A binder for this site had to cover exposed hydrocarbon while living beside charge. The target, recombination endonuclease VII from Candidatus Scalindua sp., offered a loop in which proline, valine, leucine and methionine lay among charged residues, with helices nearby. Burying nonpolar groups frees water, whereas burying polar ones costs energy unless they find new partners.

The target sequence: MSSKGKISAEKYSIKNRDRLNEQKRNHRLKVNYGITLEDYDKLYEKQNGVCAICSLPEVLMRLQVDHDHKTGKVRGLLCLYCNNILGKAKDSIETLEKAIEYLKGERV

The starting design, a 72-residue minibinder: QKFSEKTKKFQKQMRKEFPDFGESKESVKKNKDKIEKRFKELLEKAKGDPKLLEDIEFLFKVVMDMIDFILQ

Folding the sequences together gives this model.
């Protein structure tokens, strides 16, 4: 295989791997959240590539899809920590407000 | 944190090498040692570039903290 043919075969191999990974991710997003990869990318760009709550940029781990557990509607993209905060608080605004006041030292 | 363009390129390559990292505890367990090795290699290569070194040190800390959080 010529030098040009070897480079072309390697480039094709990388492109095929990336396409397969994209297809797998698109499938997972549809199964888990009812959105496409295109929908995810629109949210990502809308949020400038950072967590919607704390502004932590996407590092190695992709921002997680956050959805309303009652309606299934996607609300945005969050880092691991902020998504876990909402989950542990069971999406309760009252609980989160009380936690804020606790941290201020105003109420116990 | 504002990352340099070199840092953004490294992030992109790392995400391509580990495309499903963090989606499950098993993906984290499977890849954590290789990811740590890759960051140590990047830190060594970054020693002549203070901004890149600062960026990679930050990324490494965040990623390792996330790994620990997931595996607890």
């Amino acid at each position: 295989m010529s030098s040009k043919g070897k480079i072309s075969a390697e480039k094709y191999s990388i492109k095929n791997r990336d396409r397969l990974n994209e297809q797998k991710r698109n499938h997972r997003l549809k199964v888990n959240y009812g959105i496409t990869l295109e929908d995810y990318d629109k949210l990502y760009e809308k949020q400038n590539g950072v967590c919607a709550i704390c502004s932590l940029p996407e590092v190695l781990m992709r921002l997680q899809v956050d959805h309303d557990h009652k309606t299934g509607k996607v609300r945005g993209l969050l880092c691991l920590y902020c998504n876990n905060i909402l989950g542990k608080a069971k999406d309760s605004i009252e609980t989160l407000e009380k936690a804020i006041e606790y941290l201020k030292g105003e109420r116990v | 944190q504002k990352f340099s363009e070199k840092t953004k390129k490294f992030q992109k390559q790392m995400r391509k090498e580990f495309p499903d990292f963090g989606e499950s505890k098993e993906s984290v367990k499977k890849n954590k040692d290789k990811i740590e090795k890759r960051f140590k290699e990047l830190l060594e290569k970054a020693k002549g570039d203070p901004k890149l070194l600062e960026d990679i040190e930050f990324l490494f800390k965040v990623v390792m903290d996330m790994i620990d959080f997931i595996l607890q």

All structures were modeled rather than measured, so every effect on binding should be read as a prediction.

In the starting model, the binder's three helices and its loops met the target loop from P57 to R62. Its third helix also reached the target's helical L80, Y81 and N84. Each step altered the incumbent, meaning the best design up to that point.

The first step was M66R, in the binder's third helix. Set against the incumbent, this variant was a weaker predicted binder. The methionine had lain against the target's V59, M61, L80 and Y81, with a backbone hydrogen bond to Y81. With arginine, the complex could not be modeled reliably. A charged group was probably a poor match for such nonpolar surroundings.

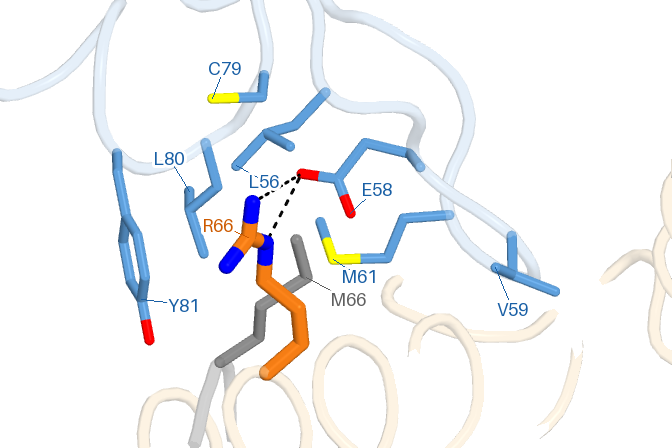
M66R near the target's V59, M61, L80 and Y81, with the old side chain gray, the new one orange and target residues blue. These views use one predicted model apiece and draw its polar contacts as dashes; the text follows the consensus of the predictions, so the two can differ.

Next came D65F, one position earlier in that helix. There was reason to expect that it made binding much weaker. The aspartate had only grazed the target's Y81, and the variant had no dependable placement on the target. So slight a contact did not explain so large a loss.

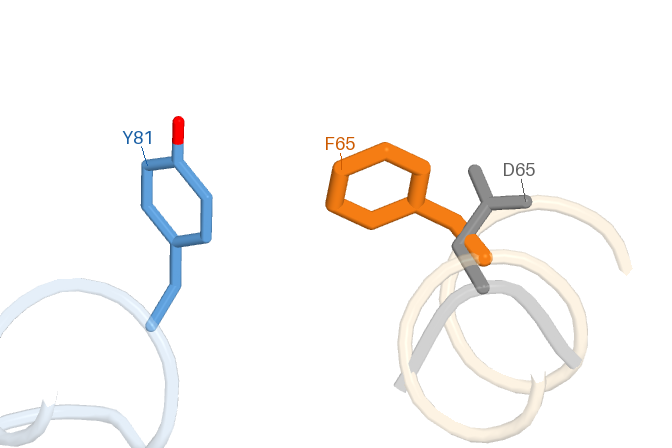
D65F beside the target's Y81.

R15Y, in the first helix, was then paired with E23T, in the following loop. Judged against the incumbent, the variant's modeled hold was looser. The binder's R15 had formed a salt bridge with the target's E58, hydrogen-bonded to its V59 backbone and touched its L60 and R62. Tyrosine still met E58 and R62 and hydrogen-bonded to the former, but carried no charge. Threonine gave up the salt bridge from binder E23 to target R28, and binder Q11 lost its hydrogen bond to the target's V59 backbone. The cost could not be divided between the replacements.

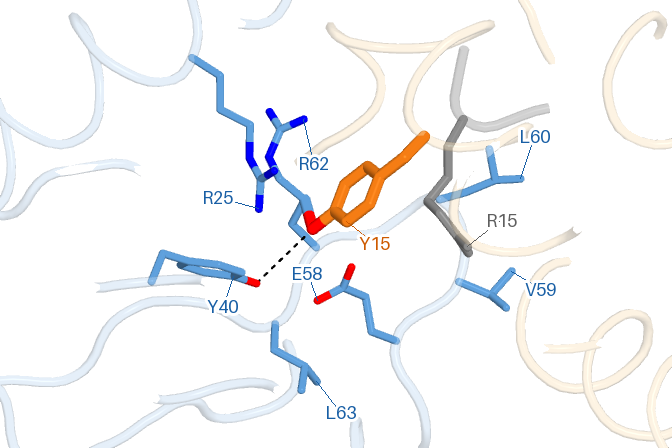
R15Y with the target's E58, V59, L60 and R62.

F21N, in the same binder loop, was set against the incumbent, and its computed binding was inferior. The phenylalanine had covered the target's L60 and M61, while the asparagine variant yielded no trustworthy arrangement. A small amide presumably could not shield those greasy side chains as the ring had.

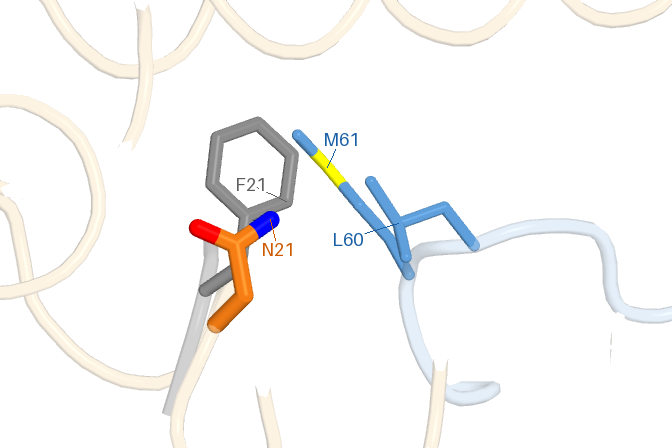
F21N next to the target's L60 and M61.

The following step combined F3Y, near the binder's N-terminus, with M66Y. This variant was predicted to be a much weaker binder than the incumbent. The binder's F3 had rested on the target's P57, and M66 on the patch around L80 and Y81, but the variant's position was uncertain. A rigid ring might have fitted poorly where flexible methionine had been, although F3Y could also have been responsible.

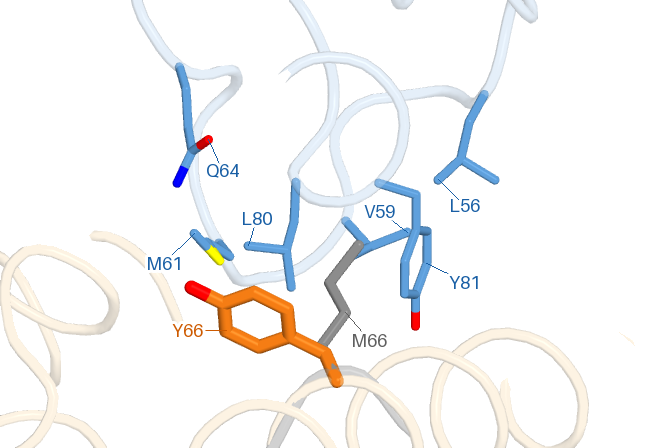
M66Y, with the variant laid onto the earlier design's pose, among the target's V59, M61, L80 and Y81.

E23F was then tried alone, and there was reason to expect binding neither stronger nor weaker. The salt bridge to the target's R28 gave way to a glancing contact from the ring. Elsewhere, binder V62 gained contact with target L56, and binder Q11 lost its bond to the target's V59 backbone. The salt bridge seemed dispensable in this setting, and the incumbent stayed.

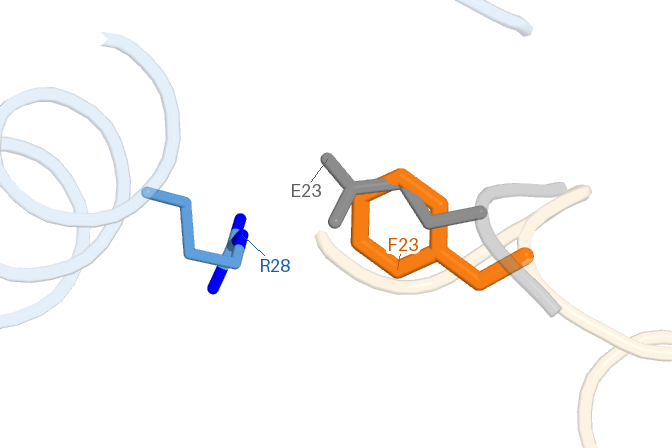
E23F beside the target's R28.

With V62P, in the third helix, the modeled hold on the target was far looser than the incumbent's. Valine had leaned on the target's V59, and no reliable complex emerged with proline. Because proline lacks the amide hydrogen that a helix needs, it may have distorted the very segment that carried much of the interface.

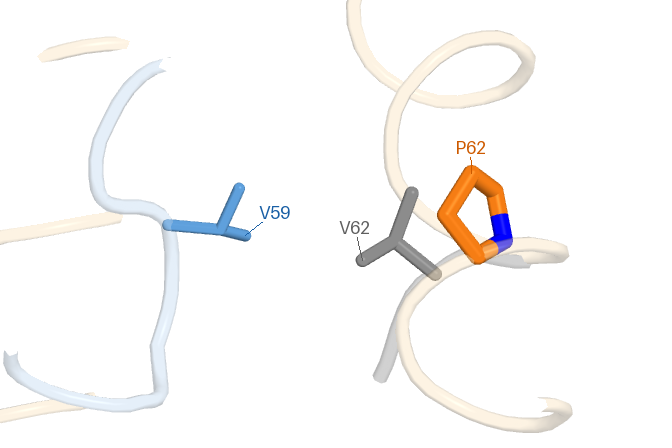
V62P beside the target's V59.

R15N together with E23Q was set against the incumbent, and its predicted binding was indistinguishable. Asparagine traded the arginine's contacts for a hydrogen bond to the target's L60 backbone, and glutamine found no lasting partner. The binder's F18 now reached target L60, and its F58 and L59 reached target P57. Meanwhile, binder Q11 lost its bond to the target's V59 backbone, and binder P19 and F69 left target N21 and N84, respectively. New nonpolar contacts may have offset the lost salt bridges. The starting design remained the incumbent.

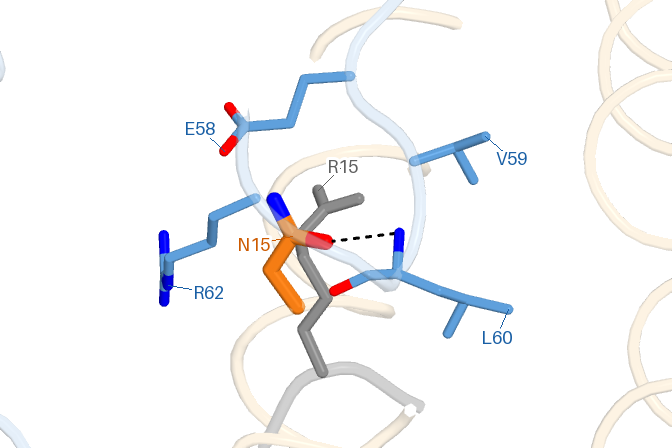
R15N with the target's E58, V59, L60 and R62.

The next replacement, I35V in the second helix, gave a stronger predicted binder than the incumbent. Both side chains touched the target's L60, valine being one carbon smaller. Binder F58 gained contact with target P57, while binder Q11 lost its bond to the target's V59 backbone. The trimming may have let the binder settle more closely, but both shifts had also appeared in a variant that brought no gain. I35V was carried forward as the new incumbent.

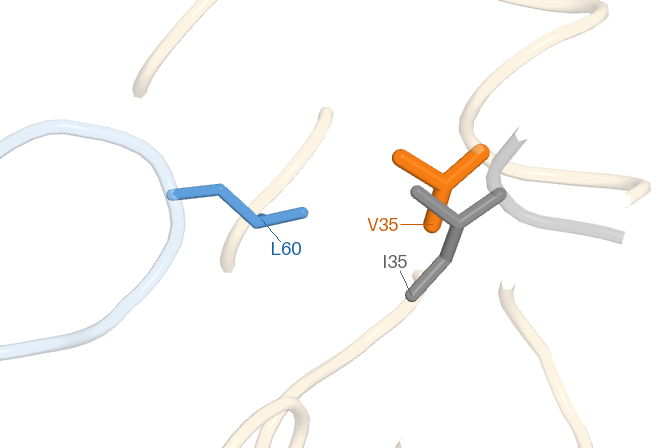
I35V against the target's L60.

F58L followed, in the third helix, and there was reason to expect much weaker binding. Phenylalanine had lain against the target's P57, whereas leucine made no persistent contact with the target. Aromatic faces stack well on proline rings, so nonpolar character alone was apparently not enough here.

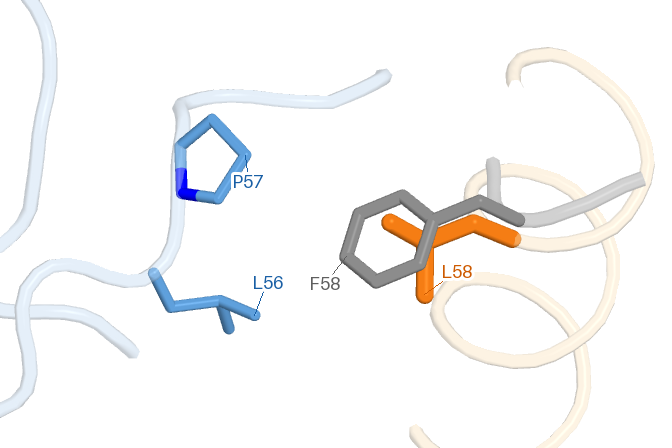
F58L near the target's L56 and P57.

Judged against the incumbent, the M66N variant had a looser computed hold. Asparagine touched the target's L80 and hydrogen-bonded to Y81, but no longer reached its V59 or M61. Like M66R, this suggested that the position needed a long nonpolar side chain, for which a hydrogen bond was no substitute.

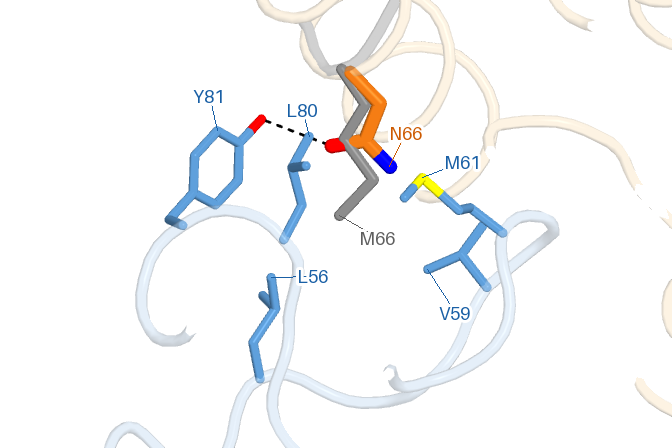
M66N among the target's V59, M61, L80 and Y81.

V62W was set against the incumbent, and its predicted binding was far inferior. Tryptophan kept the valine's contacts with target L56 and V59 and added Y81. However, binder F21 parted from target M61, binder F58 from target P57, and binder V63 from target V59. The bulky ring probably propped the surfaces apart, which showed why a local gain must be weighed against the whole interface.

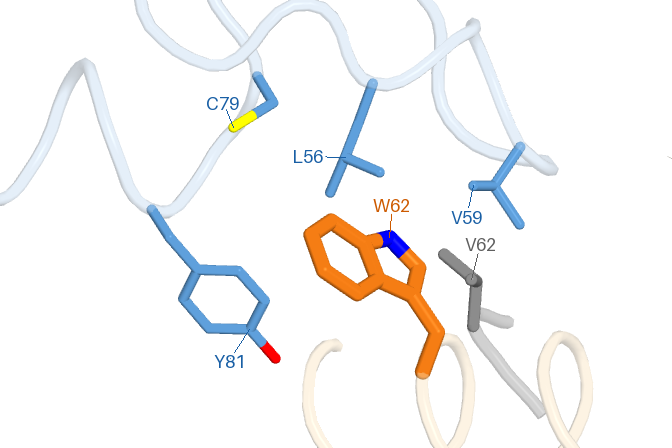
V62W with the target's L56, V59 and Y81.

E23F was then tried on the design carrying I35V, and the variant was a weaker predicted binder than the incumbent. The ring lay against the target's R28 in place of the salt bridge. Since the same replacement had been neutral earlier, its effect appeared to depend on the rest of the binder, for reasons the contacts left unclear.

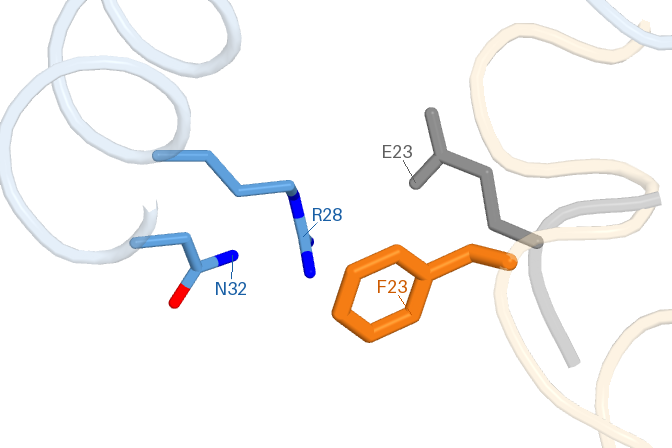
E23F near the target's R28 and N32.

For V63L, in the third helix, there was reason to expect stronger binding. Leucine retained the valine's contacts with the target's V59 and L60 and extended to M61. The backbone of binder P19 gained a hydrogen bond to target R62, while binder M66 lost touch with target V59. Reaching M61 may have helped, as may leucine's greater preference for helices. V63L joined I35V in the incumbent.

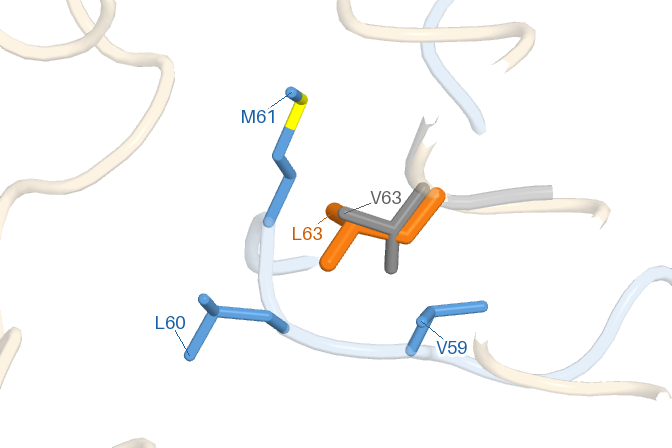
V63L against the target's V59, L60 and M61.

E54K and L63T, both in the third helix, came next. Judged against the incumbent, this variant's modeled hold was firmer. Neither glutamate nor lysine at binder position 54 kept contact with the target. Threonine released the target's V59 but still met L60 and M61, so leucine's bulk was not required to reach them. Binder Q1 gained contact with target P57, and binder R15 lay against target E58 and hydrogen-bonded to the target's V59 backbone. Binder F18 left target L60, and the backbone hydrogen bonds from binder P19 and M66 to target R62 and Y81, respectively, disappeared. Lysine might have acted through charge or helix stability, but neither replacement could be credited alone. Both were carried forward.

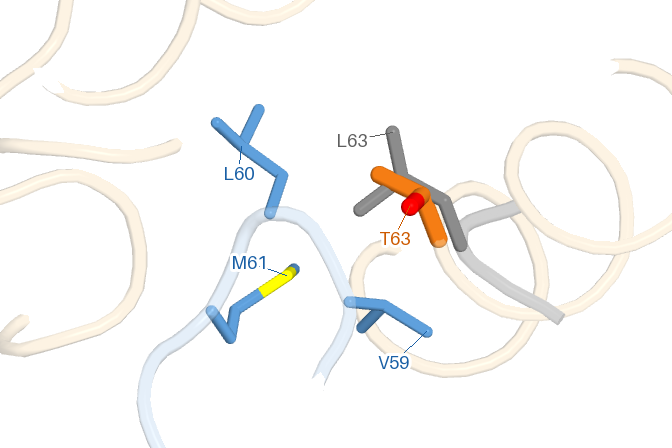
L63T with the target's V59, L60 and M61.

The F58R variant, set against this incumbent, was a much weaker predicted binder. Arginine still touched the target's P57, but binder Q1 lost that proline and binder T63 lost target M61. As with F58L, removing the ring was costly, which suggested that the kind of contact mattered more than mere touching.

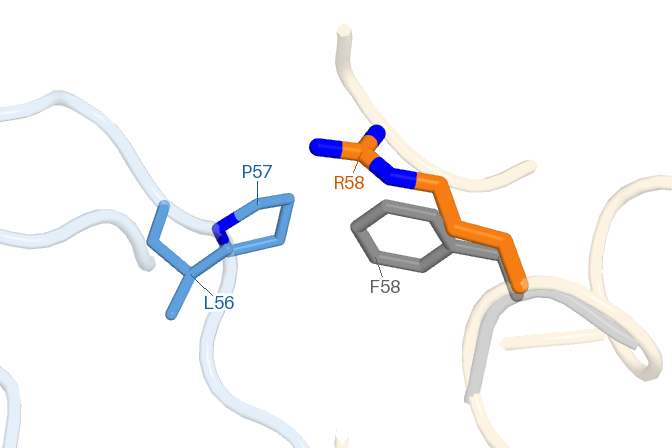
F58R near the target's L56 and P57.

F58Y was then combined with its neighbor L59V, and there was reason to expect essentially unchanged binding. Tyrosine kept a ring on the target's P57, and the binder's new valine met the target's V59 as leucine had. Binder Q11 gained contact with target V59, and binder R15 touched target L60 and hydrogen-bonded to its backbone, while binder T63 lost target M61. The result was consistent with an aromatic preference at position 58, but neither replacement was kept.

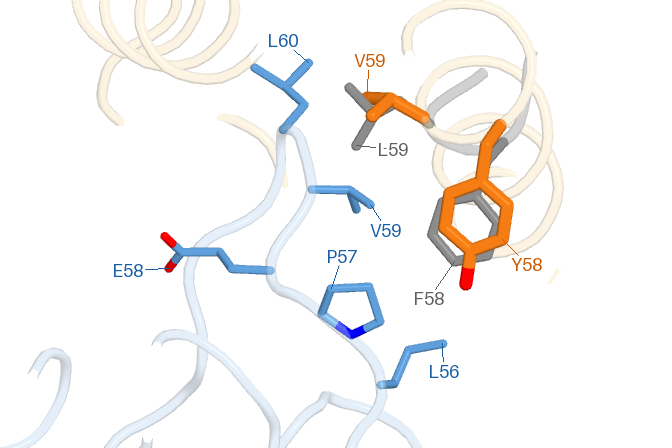
F58Y and L59V along the target's loop from L56 to L60.

The best design overall differed from the start by I35V, E54K and V63T, the threonine having arrived by way of leucine. It was predicted to bind far better than the starting design, and its interface was modeled with confidence.

Its sequence: QKFSEKTKKFQKQMRKEFPDFGESKESVKKNKDKVEKRFKELLEKAKGDPKLLKDIEFLFKVTMDMIDFILQ

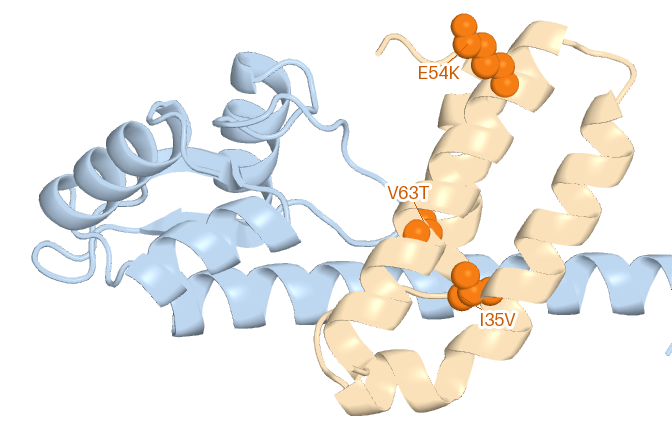
The final complex, with the target pale blue, the binder pale orange and the side chains that differ from the start as orange spheres.

For this target, the predictions favored a close, largely nonpolar cover over the loop and the adjoining helix. They favored an aromatic ring at binder position 58 against target P57, phenylalanine at binder 21 over target L60 and M61, and methionine at binder 66 spanning target V59, M61, L80 and Y81. Compact side chains suited the positions between them: valine at binder 35 and 62, and at 63 leucine or, together with K54, threonine. The binder's F69 and I70 completed the cover of target L80, though neither was varied.

At the rim, the salt bridges from binder R15 to target E58 and from binder E23 to target R28 seemed worth keeping, although their value depended on context. The predictions argued against polar or charged side chains at binder positions 21 and 66, proline or great bulk at 62, phenylalanine in place of D65, and loss of the ring at 58.